# Nanobody variants against dehydrogenase/reductase 4

Target, dehydrogenase/reductase 4 from Bilateria: MWGKLRKLHGGIDILVSNAAVNPFFGNLMDVTEEVWDKILDINVKATALMTKAVVPEMEKRGGGSVVIVASIAAYTPFPGLGPYNVSKTALLGLGKNLAIELAHSNIRVNCLAPGIIKTNFSQVLWMDKAREETLKEAMRIRRLGTPEDCAGIVSFLCSEDASYITGETVTVAGGAPSRL

Starting nanobody, numbered sequentially rather than by an antibody scheme: EVQLVESGGGLVEAGGSLRLSCVASGLTASILGMAWFRQVPGQEREFVSHILWRSGKTYYADSVKGRFTISRDNAKNAMYLQMNELKPDDTAVYYCAALAITVDSDGFLTLSDFWGQGTQVTVSS

All structures and binding effects described here, however plausible, were computed rather than measured.

## D106V

Predicted affinity for the target was unchanged after D106V in CDR3. The aspartate had only grazed target M1, N18 and A20. The valine packed against target T119, but binder T110 lost its packing on the same residue, so one contact may simply have replaced another. The starting design remained the parent sequence.

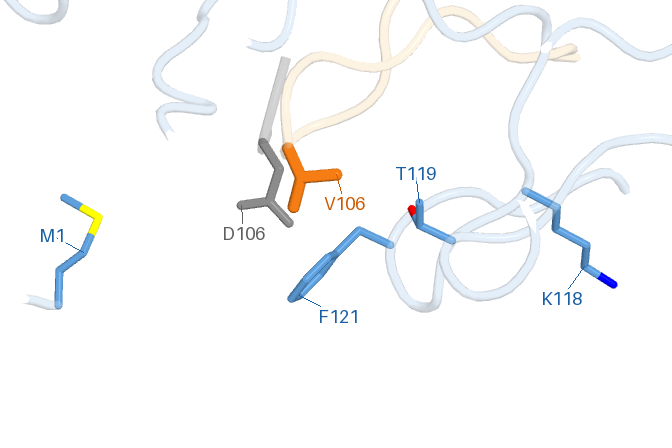
D106V near target M1, K118, T119 and F121, with the old side chain in gray, the new one in orange and target residues in blue. Throughout, dashed lines are the polar contacts of just the one model drawn; the description keeps to bonds found in a majority of the models.

## S30N and L32I

Together, the CDR1 mutations S30N and L32I were likely neutral for binding relative to the parent sequence. The asparagine formed a hydrogen bond to the backbone of target P79, which the serine had only brushed. The isoleucine kept the leucine's contact with target T134 and exchanged M139 for A138, while binder L99 lost T134. These conservative changes appeared to redistribute contacts without net benefit, and neither was kept.

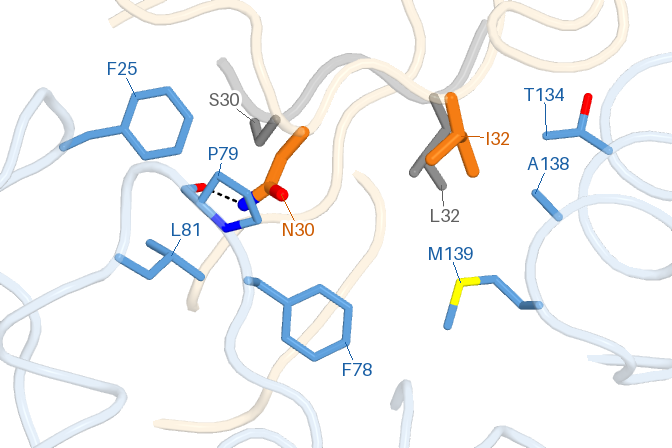
S30N and L32I with target F25, P79, T134, A138 and M139.

## L99F

The L99F variant looked like a better binder than the parent sequence in the predictions. In CDR3, the leucine had packed against target F121, W126 and T134, whereas the phenylalanine lay against R131 and T134. Binder D113 gained a salt bridge to R131 and binder L109 reached target A73, although binder L32, A35 and L111 lost some packing. A flat aromatic ring can rest along an arginine side chain, which may explain why it suited this helical surface. L99F was carried forward.

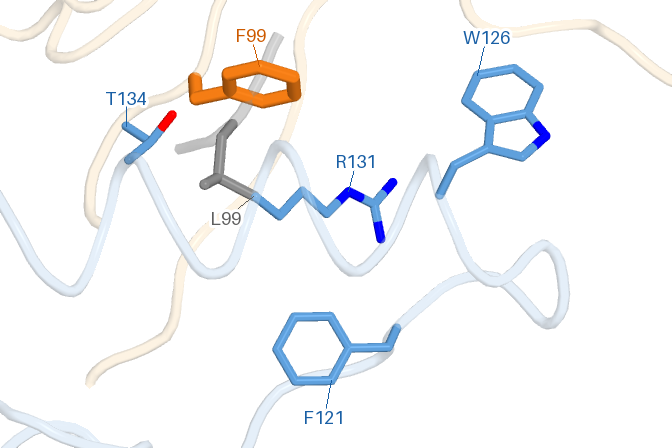
L99F with target F121, W126, R131 and T134.

## D113N

D113N, also in CDR3, was a probable wash for predicted binding. The salt bridge to target R131 became a hydrogen bond, and the asparagine also packed against target M127. A neutral amide thus seemed to serve about as well as a negative charge. The parent sequence retained D113.

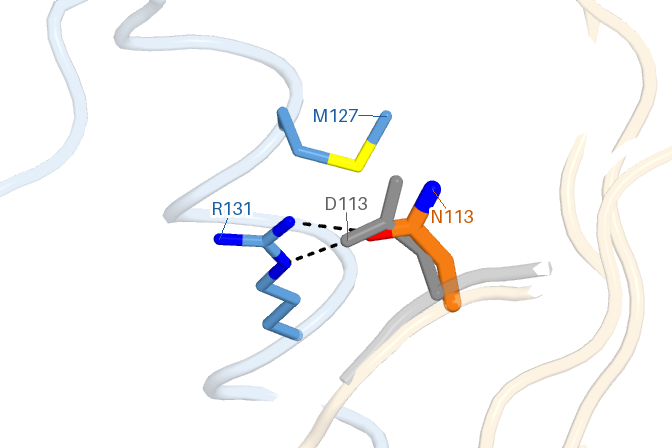
D113N with target M127 and R131.

## S55D

Computed affinity stayed about the same after S55D in CDR2. The serine had hydrogen-bonded to target E137, while the aspartate made no persistent contact with the target. A carboxylate is a poor partner for glutamate, yet losing the bond had no evident cost, suggesting that it contributed little. The mutation was not adopted.

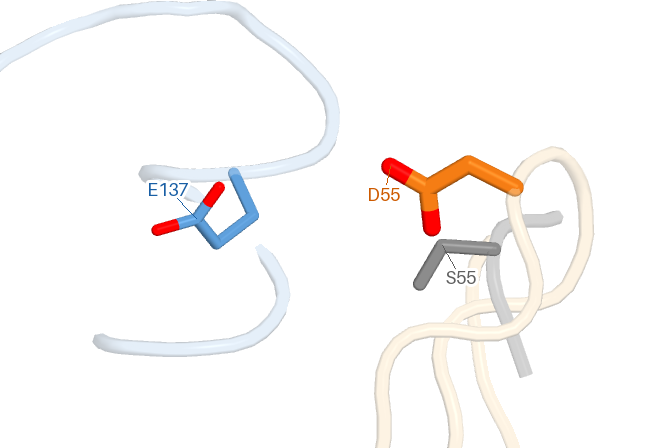
S55D beside target E137.

## V103I

V103I was predicted to be strongly detrimental to binding relative to the parent sequence. The CDR3 valine had packed against target N22, L81 and Y84, but the isoleucine retained only Y84. Binder L27 also lost target G26 and G80, and binder F99 lost target T134, which binder L32 picked up. The site may be too snug for even one extra carbon, with the misfit spreading to other loops. V103 was retained.

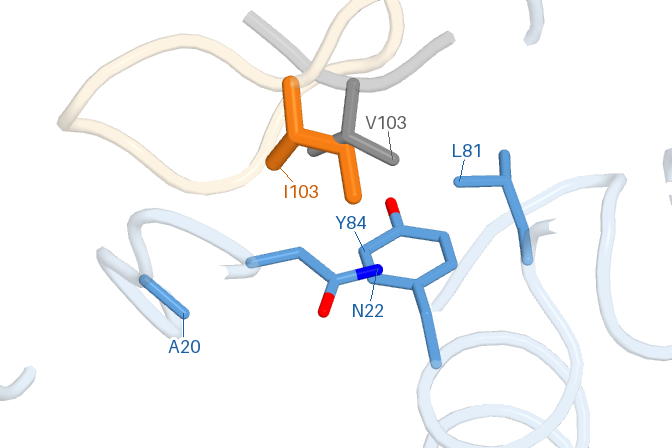
V103I with target A20, N22, L81 and Y84.

## F108L and L109G

With F108L and L109G in CDR3, the modelled variant looked like a far worse binder than the parent sequence. F108 had packed against target P114 and I117, whereas its replacement only skimmed V69 and Y84. Binder L109 had sat among target I72, A73, F78, Y84 and I116, and the glycine offered just a backbone hydrogen bond to I117.

The nanobody shifted on the target, gaining other hydrogen bonds but losing packing from binder L27 and T102. Removing so much hydrophobic bulk probably loosened an anchor, though the two effects could not be separated. Both mutations were discarded.

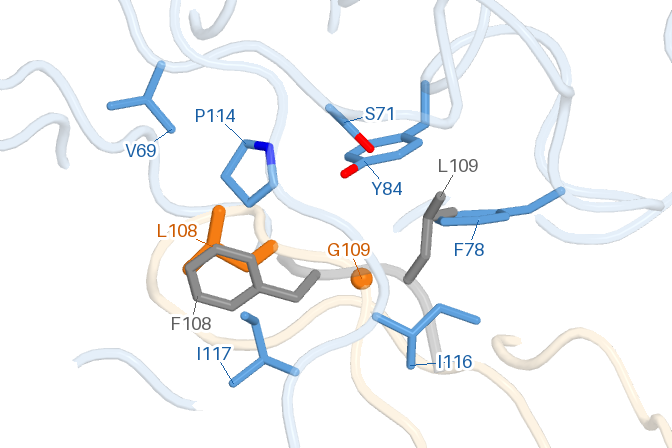
F108L and L109G with target V69, F78, Y84, P114, I116 and I117.

## T110F

T110F amounted to a probable, large impairment of predicted binding. The CDR3 threonine had made only marginal contact with target I116, and the phenylalanine packed against K118 and T119. However, binder L27 lost target G26 and G80, and binder F99 lost target T134, as had happened with V103I. The bulky ring may have gained its local contacts by disturbing the fit elsewhere. The parent sequence kept T110.

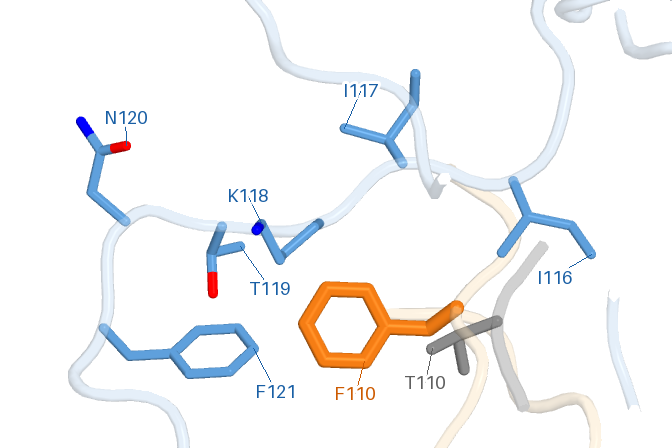
T110F beside the target loop from I116 to F121.

## L27S and I101M

Predicted affinity was reduced after L27S in CDR1 and I101M in CDR3. The leucine had covered target F25, G26, N27 and G80, while the serine reached only F25. The methionine kept target F78 and added I116, but binder L109 lost I116, and binder F99 and F114 also lost packing. New hydrogen bonds from binder Y59 and D106 apparently did not compensate. The smaller, polar residue at position 27 was a plausible cause, although it was not tested alone. Neither mutation was kept.

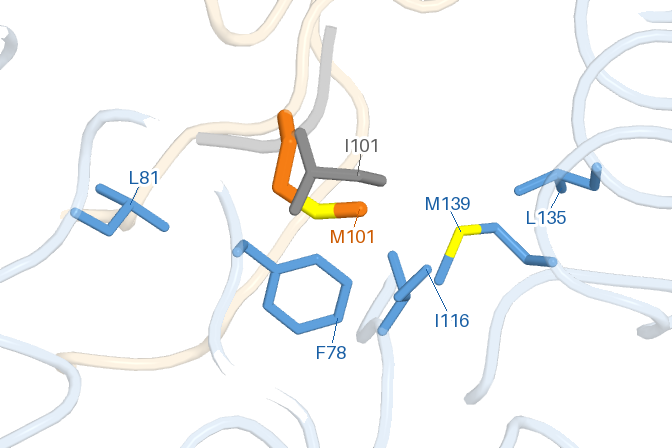
I101M with target F78, L81, I116, L135 and M139.

## L32F and I101L

The pairing of L32F and I101L was likely detrimental to binding compared with the parent sequence. The CDR1 phenylalanine added target M139 to the existing A138 contact, and the CDR3 leucine added target I116 to F78. These gains did not explain the result. Both variants that replaced I101 had fared worse, hinting that its branched shape mattered, but each carried a second mutation. The parent sequence was unchanged.

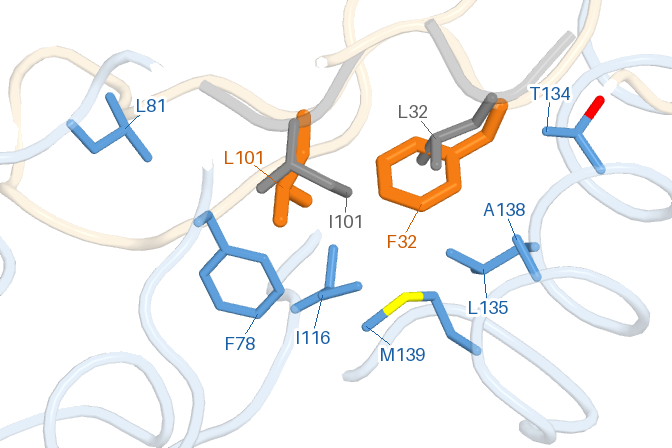
L32F and I101L with target F78, I116, A138 and M139.

## W53Y and L111P

The variant carrying W53Y and L111P looked like a better binder than the parent sequence in the models. In CDR2, the tyrosine lightly touched target E137, where the tryptophan had made no lasting contact. In CDR3, the proline preserved the leucine's packing on target R131 and L135 and added I116.

Binder I101 also reached target L135 and M139, and binder D104 hydrogen-bonded to target T119, while binder H50 and T102 each lost an interaction. Proline restricts the backbone and may have held CDR3 in a favorable shape, but its contribution was not isolated. Both mutations entered the parent sequence.

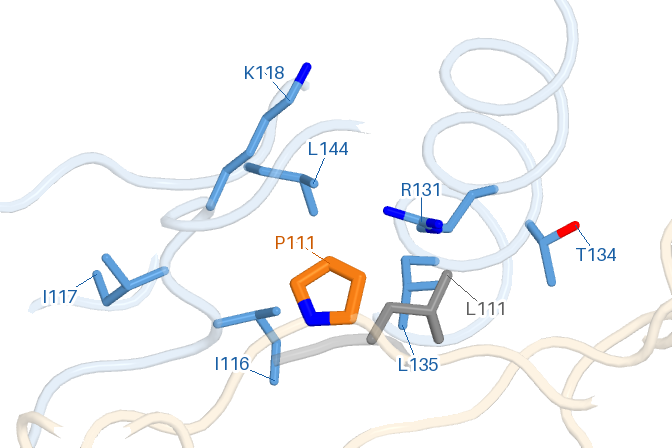
L111P with target I116, R131, L135 and L144.

## S30G

S30G was a probable impairment in the binding predictions. In this parent sequence, the CDR1 serine packed against target F25, while the glycine merely grazed P79. Binder V2 and A100 gained contact with F25, but binder L52 and S55 lost interactions with target E137, and binder F99 lost target A130. Removing the side chain may have made CDR1 more flexible and altered how the neighboring loops sat. S30 was retained.

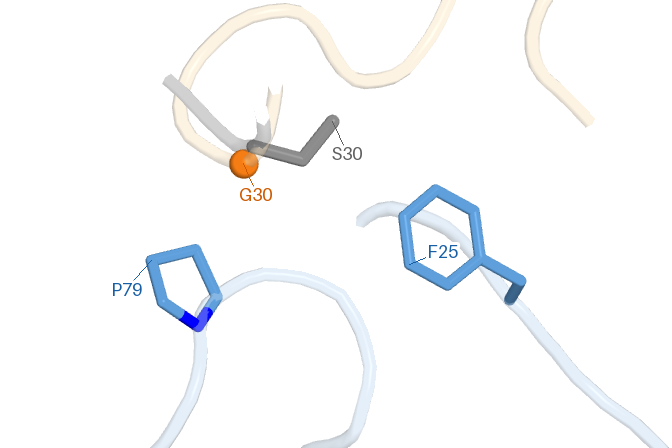
S30G with target F25 and P79.

## S30G and L32Y

Modelled affinity fell when S30G was combined with L32Y. The glycine again gave up target F25 for a glancing contact with P79. The tyrosine packed against target T134 and L135 instead of the leucine's A138, and binder T110 lost a hydrogen bond to target T119. Because S30G had been unfavorable alone, the decline could not be assigned to the tyrosine. The pair was not carried forward.

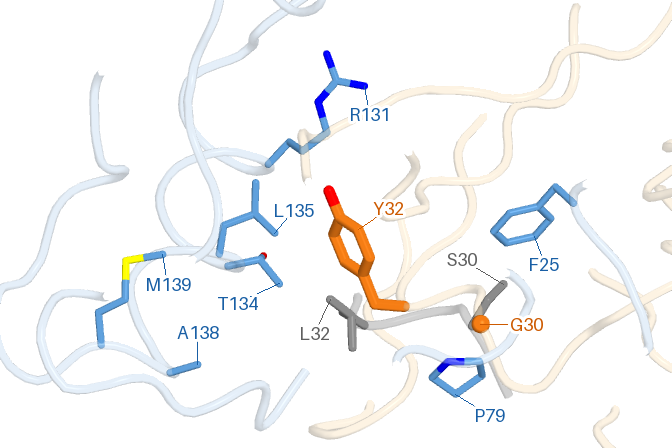
S30G and L32Y with target F25, P79, T134, L135 and A138.

## Y53W, F108H and D113N

Relative to the parent sequence, Y53W, F108H and D113N together were expected to be detrimental to binding. Restoring tryptophan removed the light contact with target E137. The histidine kept target I117 but lost P114, and the asparagine made no stable contact in place of the salt bridge to target R131. Binder F99 and I101 also lost some packing.

D113N had been neutral in an earlier background, so the more polar ring at position 108 was a reasonable suspect, though the reversion at 53 may have contributed. None of the three was adopted.

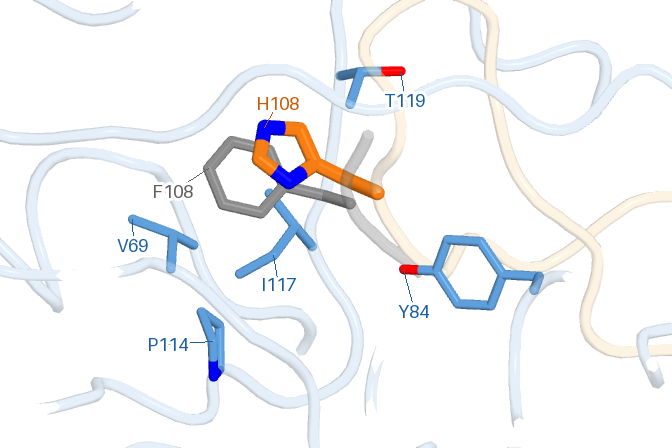
F108H with target V69, Y84, P114, I117 and T119.

## L32Y, R54L and D113N

The variant combining L32Y, R54L and D113N looked like a far better binder than the parent sequence in the predictions. With S30 present, the tyrosine spanned target L135, A138 and M139, where the leucine had packed only on A138. In CDR2, R54L preserved the packing and backbone hydrogen bond with target E137 while removing a positive charge that had lain close to target R140. N113 replaced the salt bridge with a hydrogen bond to target R131 and packed against M127.

Binder H50 and Y53 gained hydrogen bonds to target T134 and E137, respectively, while binder L27, F37 and L52 lost some packing. Relieved repulsion and broader aromatic coverage were plausible explanations, but no single mutation could be credited. All three were kept.

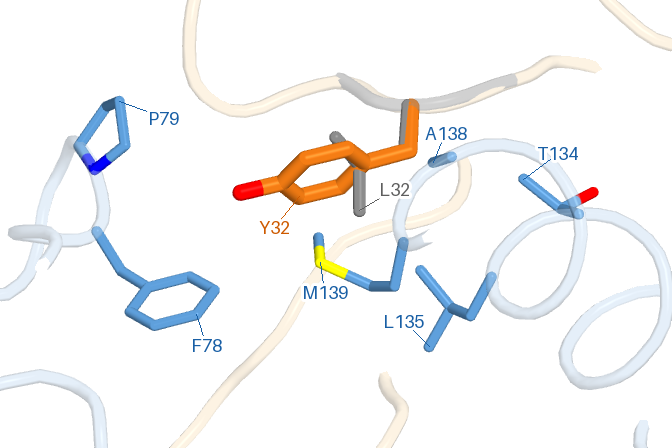
L32Y with target F78, P79, T134, L135, A138 and M139.

## Final design and target preferences

The best design carried L32Y, W53Y, R54L, L99F, L111P and D113N. It was predicted to bind far better than the starting nanobody, and its interface was modelled with confidence.

Final sequence: EVQLVESGGGLVEAGGSLRLSCVASGLTASIYGMAWFRQVPGQEREFVSHILYLSGKTYYADSVKGRFTISRDNAKNAMYLQMNELKPDDTAVYYCAAFAITVDSDGFLTPSNFWGQGTQVTVSS

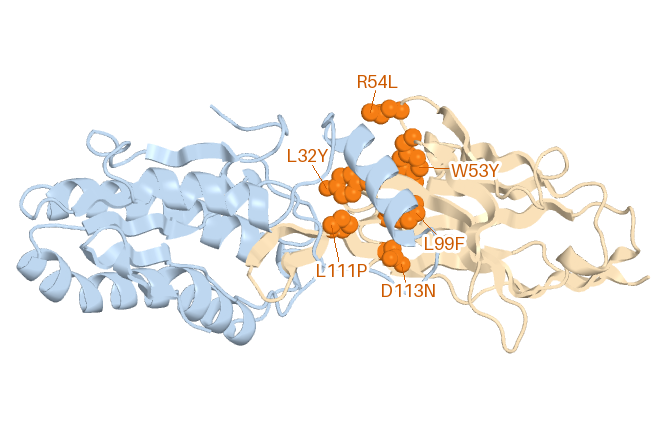
The final complex, with the target in pale blue, the binder in pale orange and side chains that differ from the start as orange spheres.

The predictions favored a closely fitted hydrophobic CDR3, with binder V103 against target L81 and Y84, F108 against P114 and I117, and L109 among I72, F78, Y84 and I116. Binder I101 and P111 added compact nonpolar packing on target I116 and L135, and the small, polar binder T110 hydrogen-bonded to the adjoining loop.

Along the target helix, the favored design placed aromatic residues at binder positions 99 and 32, an uncharged residue at 54, and CDR2 backbone hydrogen bonds to target E137. Either aspartate or asparagine suited position 113, opposite target R131. In CDR1, leucine at 27 and a small polar side chain at 30 covered the target surface around F25 and P79.

The models argued against extra bulk at binder positions 103 and 110 and against glycine at 30. Less directly, since the evidence came from combined mutations, they disfavored smaller or more polar residues at 27, 108 and 109, replacement of I101, and a positive charge beside target R140.